Interface mutations in a minibinder against a bacterial thioredoxin domain-containing protein

The surface that the starting minibinder covered on its target, a bacterial thioredoxin domain-containing protein, ran from a loop bearing a phenylalanine and several arginines, across partly hydrophobic strands, to a charged helix.

Target sequence: MSTLRPGSALPVGGAFDLVDHDGRPVTHETFRGAYALVFFGFTHCRVVCPRALGRLSTVLGLLGPDAARMQPLYITVDPERDHPSVMKAFLARWPGFLGLTGSREQIEAAKAAFHVFARRRDDPEDPNGYAVPHTAITYVIDPEGVCVDHFTDALSADEVAERLRTLIARNHRLNASEAGE

Starting binder, 94 residues: GLTMQDVYDELMRLMKEFSDAVASQYNPYPDVHVEVDYSLDDDLNFELEINVDFAPDIDPKEAERILSQLQLYLNTFSRDLGTVKERLIREANQ

The predicted pose of the binder on its target:
């Protein structure tokens, strides 16, 4: 018996009802058929979010053609400042990322579904603003809408790419077996 | 191949990243304190201890969210540690 005993796995991921950075309503069902890579952040995050987005972009590059199976989602924890057009401008540096925002109530429901702790605090480098420290976890939602993995910044881009390849290969093998009767 | 130093460095990285992520997330706030103590020796014996202290007036919903998020960090650490274990098993079988 190990000295670290994981408790019962709590369900993570689930229903959300948000607005994308083009103003379109989206839900968790919008992304069925692809792997959703979900990361919570905010556009005033100067270091952690750009670093995480850069790492995920590197991962997508490592996947080559399989990157087409992925939909990276950047969900704000700061909906008061992060309106759709603000999200779109912020994400222009990372092509392929879709920004998601919404009402305060919609964002709180999404945070609850993914077990996100995010609380406003004063920004020591911006006396006229604030920061929202948040979970540095990326969630992997499979094409059927099930959260099948999650990871932190502890993994390198190569390690993340390898995990994603394994998930894709497992699914491809199952689909080929069913189709090739 | 994989050396004992490589395994040491990887374990140290995992424990440090876990400790830093948890402490930086929670310790700016006065109503929660999280302390992570860890050690690793040259024989790869390690300890990881997590202490969580909530102020008596913390909102129970916030405390629940903090514990749920910490559980996710622990699950991630456990999976990453499994990766190191699998590499050691493969090296031992060669």
């Amino acid at each position: 018996m190990s000295t670290l005993r994981p408790g019962s796995a709590l369900p993570v991921g689930g229903a959300f009802d948000l607005v994308d950075h083009d103003g379109r309503p989206v839900t968790h069902e919008t992304f069925r058929g692809a792997y959703a890579l979900v990361f919570f952040g905010f556009t005033h995050c100067r270091v952690v979010c750009p670093r995480a987005l850069g790492r995920l972009s590197t991962v997508l590059g490592l996947l080559g053609p399989d990157a087409a199976r992925m939909q990276p989602l950047y969900i704000t924890v700061d909906p008061e400042r992060d309106h759709p057009s603000v999200m779109k401008a912020f994400l222009a540096r990372w092509p392929g990322f879709l920004g998601l925002t919404g009402s305060r109530e919609q964002i709180e429901a999404a945070k609850a579904a993914f077990h996100v702790f995010a609380r406003r605090r004063d920004d020591p480098e911006d006396p006229n603003g604030y920061a929202v420290p948040h979970t540095a976890i990326t969630y992997v939602i499979d094409p059927e809408g099930v959260c099948v993995d999650h990871f932190t910044d502890a993994l390198s881009a190569d390690e993340v790419a390898e995990r994603l390849r394994t998930l894709i290969a497992r699914n491809h093998r199952l689909n080929a077996s069913e189709a090739g009767e | 191949g994989l050396t004992m130093q490589d395994v040491y460095d990887e374990l140290m990285r995992l424990m440090k990243e876990f400790s830093d992520a948890v402490a930086s997330q929670y310790n700016p706030y006065p109503d929660v304190h999280v302390e992570v103590d860890y050690s690793l020796d040259d024989d790869l014996n390690f300890e990881l201890e997590i202490n969580v202290d909530f102020a008596p007036d913390i909102d129970p919903k916030e405390a629940e969210r903090i514990l749920s998020q910490l559980q996710l960090y622990l699950n991630t650490f456990s999976r990453d540690l499994g990766t190191v274990k699998e590499r050691l098993i493969r090296e031992a079988n060669q």

Every structure and outcome described here was computed by a predictive model, and none was measured.

In the starting complex, the end of binder helix 1 and the following loop met target F117, R119 and R121, while helix 2 crossed target T135, I137 and H150 toward R163. Each candidate was made from, and compared with, the best design up to that point, called the working design.

Q25->E, in helix 1, gave a poorer predicted binder. Binder Q25 had rested against target F117 and H134 and hydrogen-bonded to the F117 backbone, whereas the mutant could not be placed reliably. Glutamate has nearly the same shape but is charged and cannot donate a hydrogen bond, which suggested that this site preferred a neutral amide.

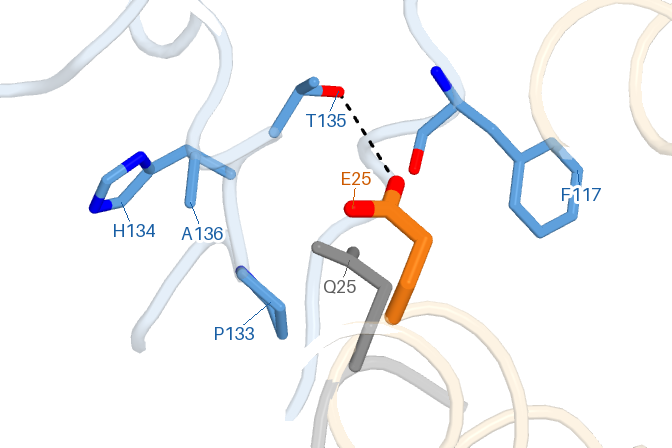
Binder Q25->E near target F117, H134 and T135, with the old side chain in gray, the new one in orange and target residues in blue. These views use one predicted model apiece and draw its polar contacts as dashes; the discussion ignores those that don't recur across predictions.

E62->F/L72->H, both in helix 2, was inferior by the score. Binder E62 had formed a salt bridge with target R119, and binder L72 had lain against target V12, H115 and Y139. The candidate's binding geometry was uncertain. Losing the charge pair or making a hydrophobic contact more polar could each have been responsible.

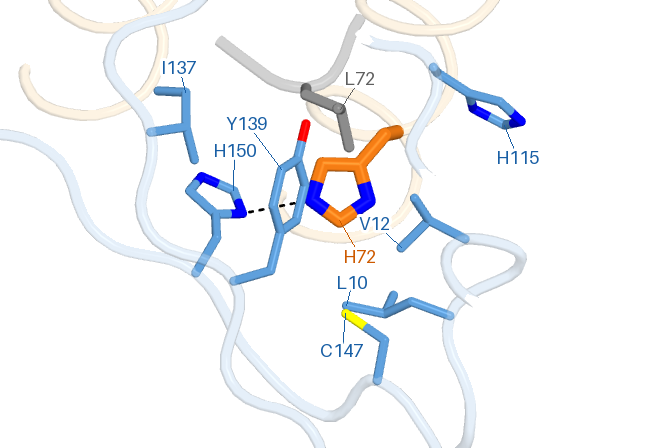
Binder L72->H among target V12, H115, I137 and Y139.

Y29->F, in the loop after helix 1, was predicted to bind better and became the working design. Without its hydroxyl, the ring lost a hydrogen bond to the target R119 backbone, but it stayed against F117, R119 and R121 and also reached P133. Elsewhere, binder Y73 gained a hydrogen bond to the target A136 backbone, and binder Q25 lost its bond to F117. The ring's fit appeared to matter more than its hydroxyl.

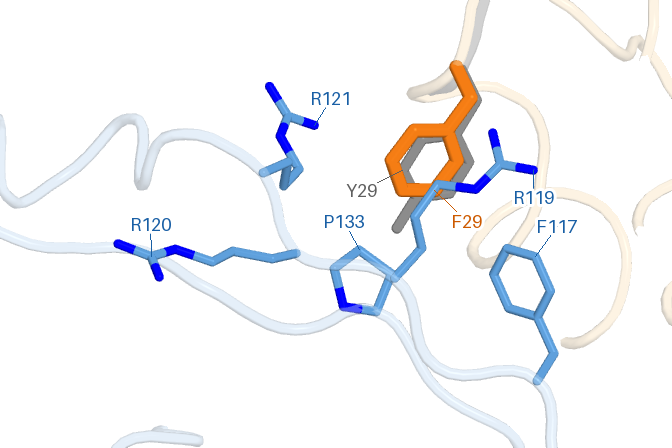
Binder Y29->F beside target F117, R119, R121 and P133.

D31->L, in the same loop, was computed to be strongly unfavorable. Binder D31 had formed a salt bridge with target R119, and no dependable complex emerged for the mutant. Leucine cannot offset an arginine's charge, so the lost pairing was a likely cause.

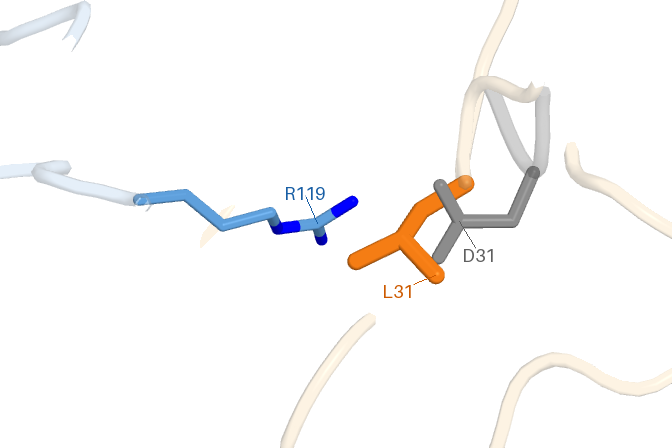
Binder D31->L near target R119, with the variant laid onto the earlier design's pose.

Q69->M, in helix 2, made a much poorer predicted binder. Binder Q69 had contacted target F117 and T135 and hydrogen-bonded to the latter. Methionine touched target H115, T135 and I137, with neither the bond nor the F117 contact, and nearby binder L72 came away from target I137 and Y139. A long nonpolar side chain seemed to suit this partly polar site badly and to disturb its neighbor.

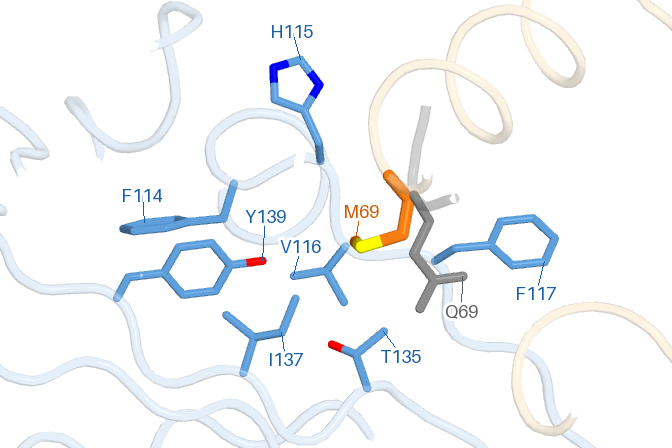
Binder Q69->M among target H115, F117, T135 and I137.

Q69->Y was predicted to bind far worse. Tyrosine contacted target V116, F117, T135 and I137 and hydrogen-bonded to the T135 backbone, while binder Y73 lost its bond to target A136. The added contacts brought no net benefit, perhaps because the ring crowded the site.

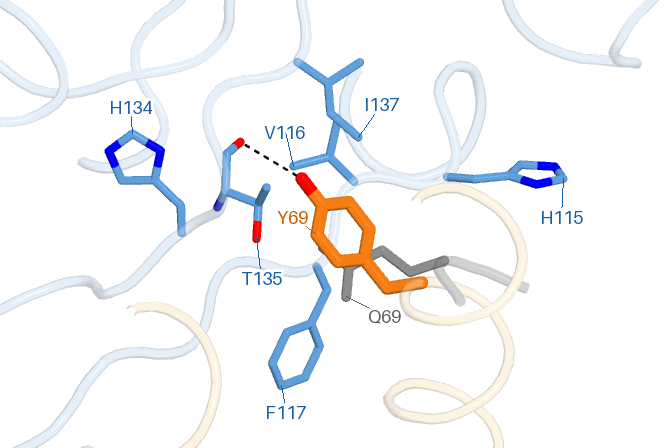
Binder Q69->Y among target V116, F117, T135 and I137.

Q25->F was inferior by the score. In the working design, binder Q25 now hydrogen-bonded to the target T135 backbone. Phenylalanine kept the contacts with target F117 and H134 and added P133, but could not make that bond, and binder F29 lost contact with target R121. As with glutamate, the result pointed to a need for a hydrogen-bond donor.

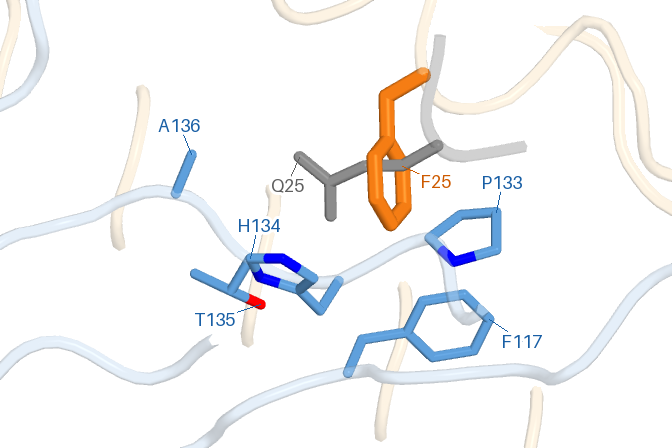
Binder Q25->F beside target F117, P133 and H134.

R13->V/N75->T was computed to be unfavorable. In helix 1, binder R13 had hydrogen-bonded to the backbone of target A154, a residue the shorter valine only grazed. In helix 2, threonine stayed against target H150 but lacked the asparagine's hydrogen bond to it and its contact with target L10. Both mutations removed polar interactions, and their effects could not be separated.

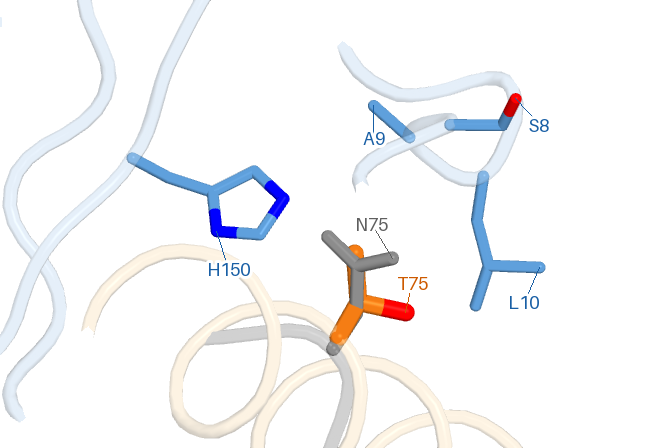
Binder N75->T near target L10 and H150.

F29->E gave a far poorer predicted binder. The phenyl ring had been set among target F117, R119, R121 and P133, and without it the binder's placement became unreliable. Although nearby arginines might seem to invite an acid, this site apparently needed a flat, nonpolar surface for those side chains to lie against.

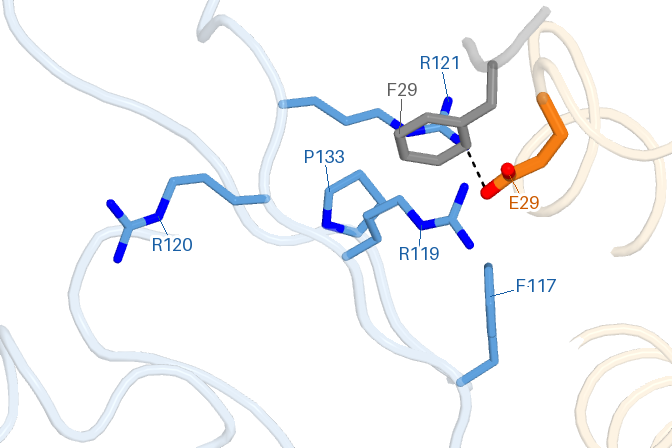
Binder F29->E beside target F117, R119, R121 and P133.

Q69->S/N75->D was superior by the score, and both mutations were carried forward. Binder S69 kept a hydrogen bond to target T135 while giving up the F117 contact. Binder D75 kept a hydrogen bond to target H150 and no longer reached L10. A small polar residue at 69 may have fitted more easily, but the contacts did not clearly explain the gain, and neither mutation was tested alone.

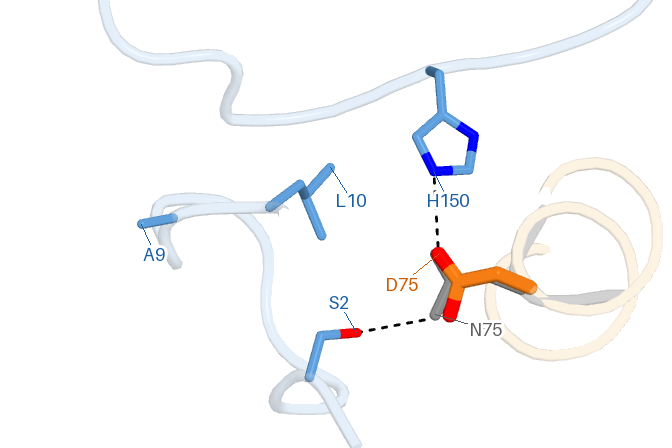
Binder N75->D near target A9, L10 and H150.

S24->A, in helix 1, left predicted binding essentially unchanged and was not kept. Serine and alanine both only brushed target P133, consistent with a peripheral position where the hydroxyl contributed little.

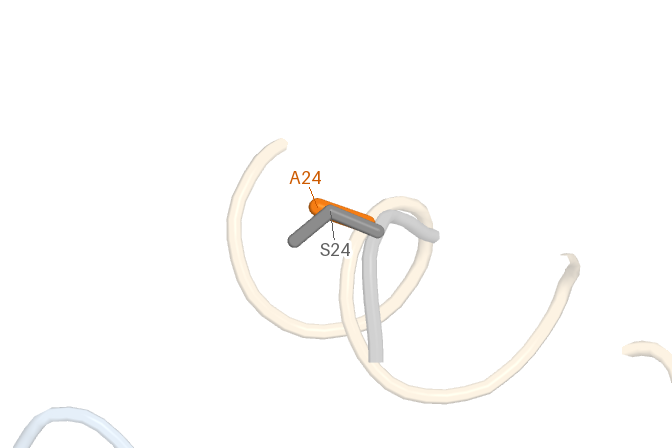
Binder S24->A, with no target residue close enough to be drawn.

Q25->N/R65->E was predicted to bind better and became the working design. The shorter amide of binder N25 hydrogen-bonded to the backbones of target F117 and T135 and to the T135 side chain, although binder S69 lost its own bond to T135. In helix 2, R65 had no persistent contact by this stage, and E65 only skimmed target F117. The backbone bonds offered a plausible explanation, but the charge reversal may also have contributed.

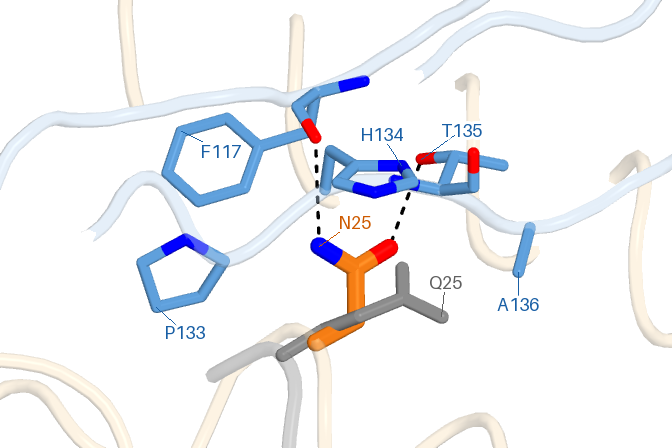
Binder Q25->N beside target F117, H134 and T135.

Y26->E, in helix 1, was computed to be highly unfavorable. Binder Y26 had leaned on target F117, whereas glutamate found no lasting partner. Neighboring N25 also lost its bonds to the target F117 and T135 backbones. Contacts gained elsewhere did not compensate, suggesting that the ring both covered F117 and helped position N25.

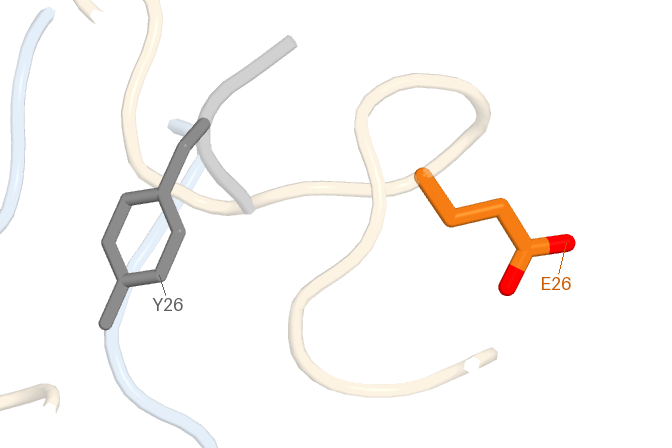
Binder Y26->E, with the old binder laid onto the new pose and no target residue close enough to be drawn.

S69->Y was far inferior by the score. Serine had touched target T135, and tyrosine reached F117 as well, but the binder moved on the target. Binder E17 gained a salt bridge with target R51, while binder N25 lost its bonds to the F117 and T135 backbones. Bulk at position 69 again appeared to unsettle the surrounding interface.

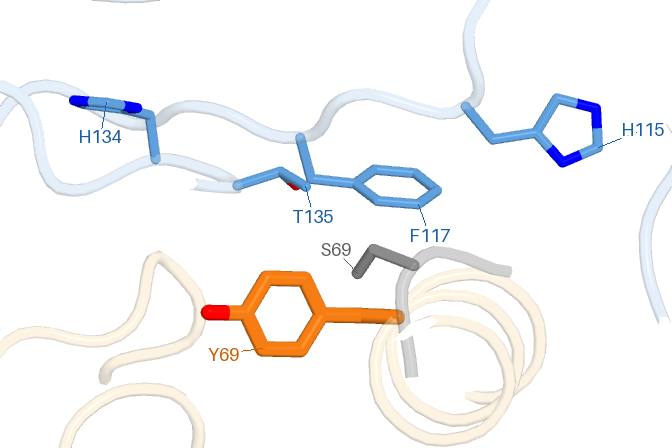
Binder S69->Y among target H115, F117 and T135.

A63->K, in helix 2, gave a better predicted binder and was kept. Neither alanine nor lysine made a sustained contact with the target, yet the binder shifted. Binder N25 gained a hydrogen bond to the target H134 backbone, and binder Y26 and F29 reached target T135 and R120, respectively. Binder E10 no longer lay near the like-charged target E159, while binder R13 lost its bonds to A154 and E159. The effect seemed indirect, and the contacts did not reveal how lysine produced it.

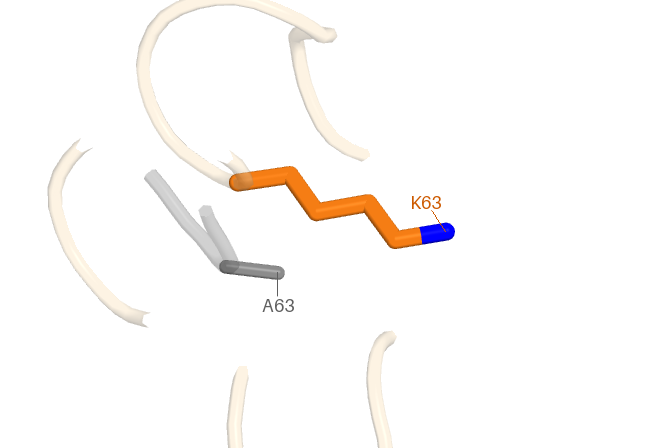
Binder A63->K, with no target residue near enough to be shown.

This candidate was the best overall. It carried Q25->N/Y29->F/A63->K/R65->E/Q69->S/N75->D and was predicted to bind far better than the starting design, with a confidently modelled interface.

Final binder: GLTMQDVYDELMRLMKEFSDAVASNYNPFPDVHVEVDYSLDDDLNFELEINVDFAPDIDPKEKEEILSSLQLYLDTFSRDLGTVKERLIREANQ

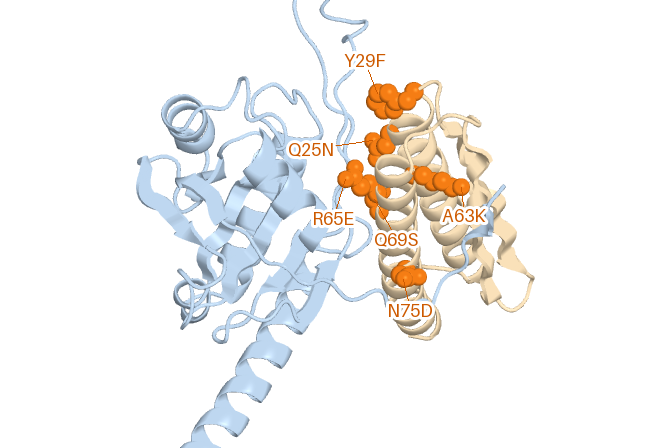
The whole final complex, with the target in pale blue, the binder in pale orange and side chains that differ from the start as orange spheres.

Taken together, the predictions favored aromatic rings at binder positions 26 and 29 around target F117, with phenylalanine preferred to tyrosine at 29. They also favored a neutral amide at 25 for bonding to the target backbone, an acid at 31 facing target R119, and a small polar residue at 69.

Other features rested mainly on the final model, without isolated tests. Binder L72 and Y73 covered the hydrophobic surface around target I137, and binder T76 and D75 hydrogen-bonded to target H150 and S8, respectively. Binder E62, R79, D80 and R87 formed salt bridges with target R119, D149, R163 and E159, in that order. Binder strand 2 paired through the I50 and V52 backbones with target L4 and S2, while binder L67, L70 and L74 surrounded L4.

The predictions argued against acids at binder positions 25, 26 and 29, against nonpolar replacements at 25 and 31, and against methionine or tyrosine at 69, even where these added contacts.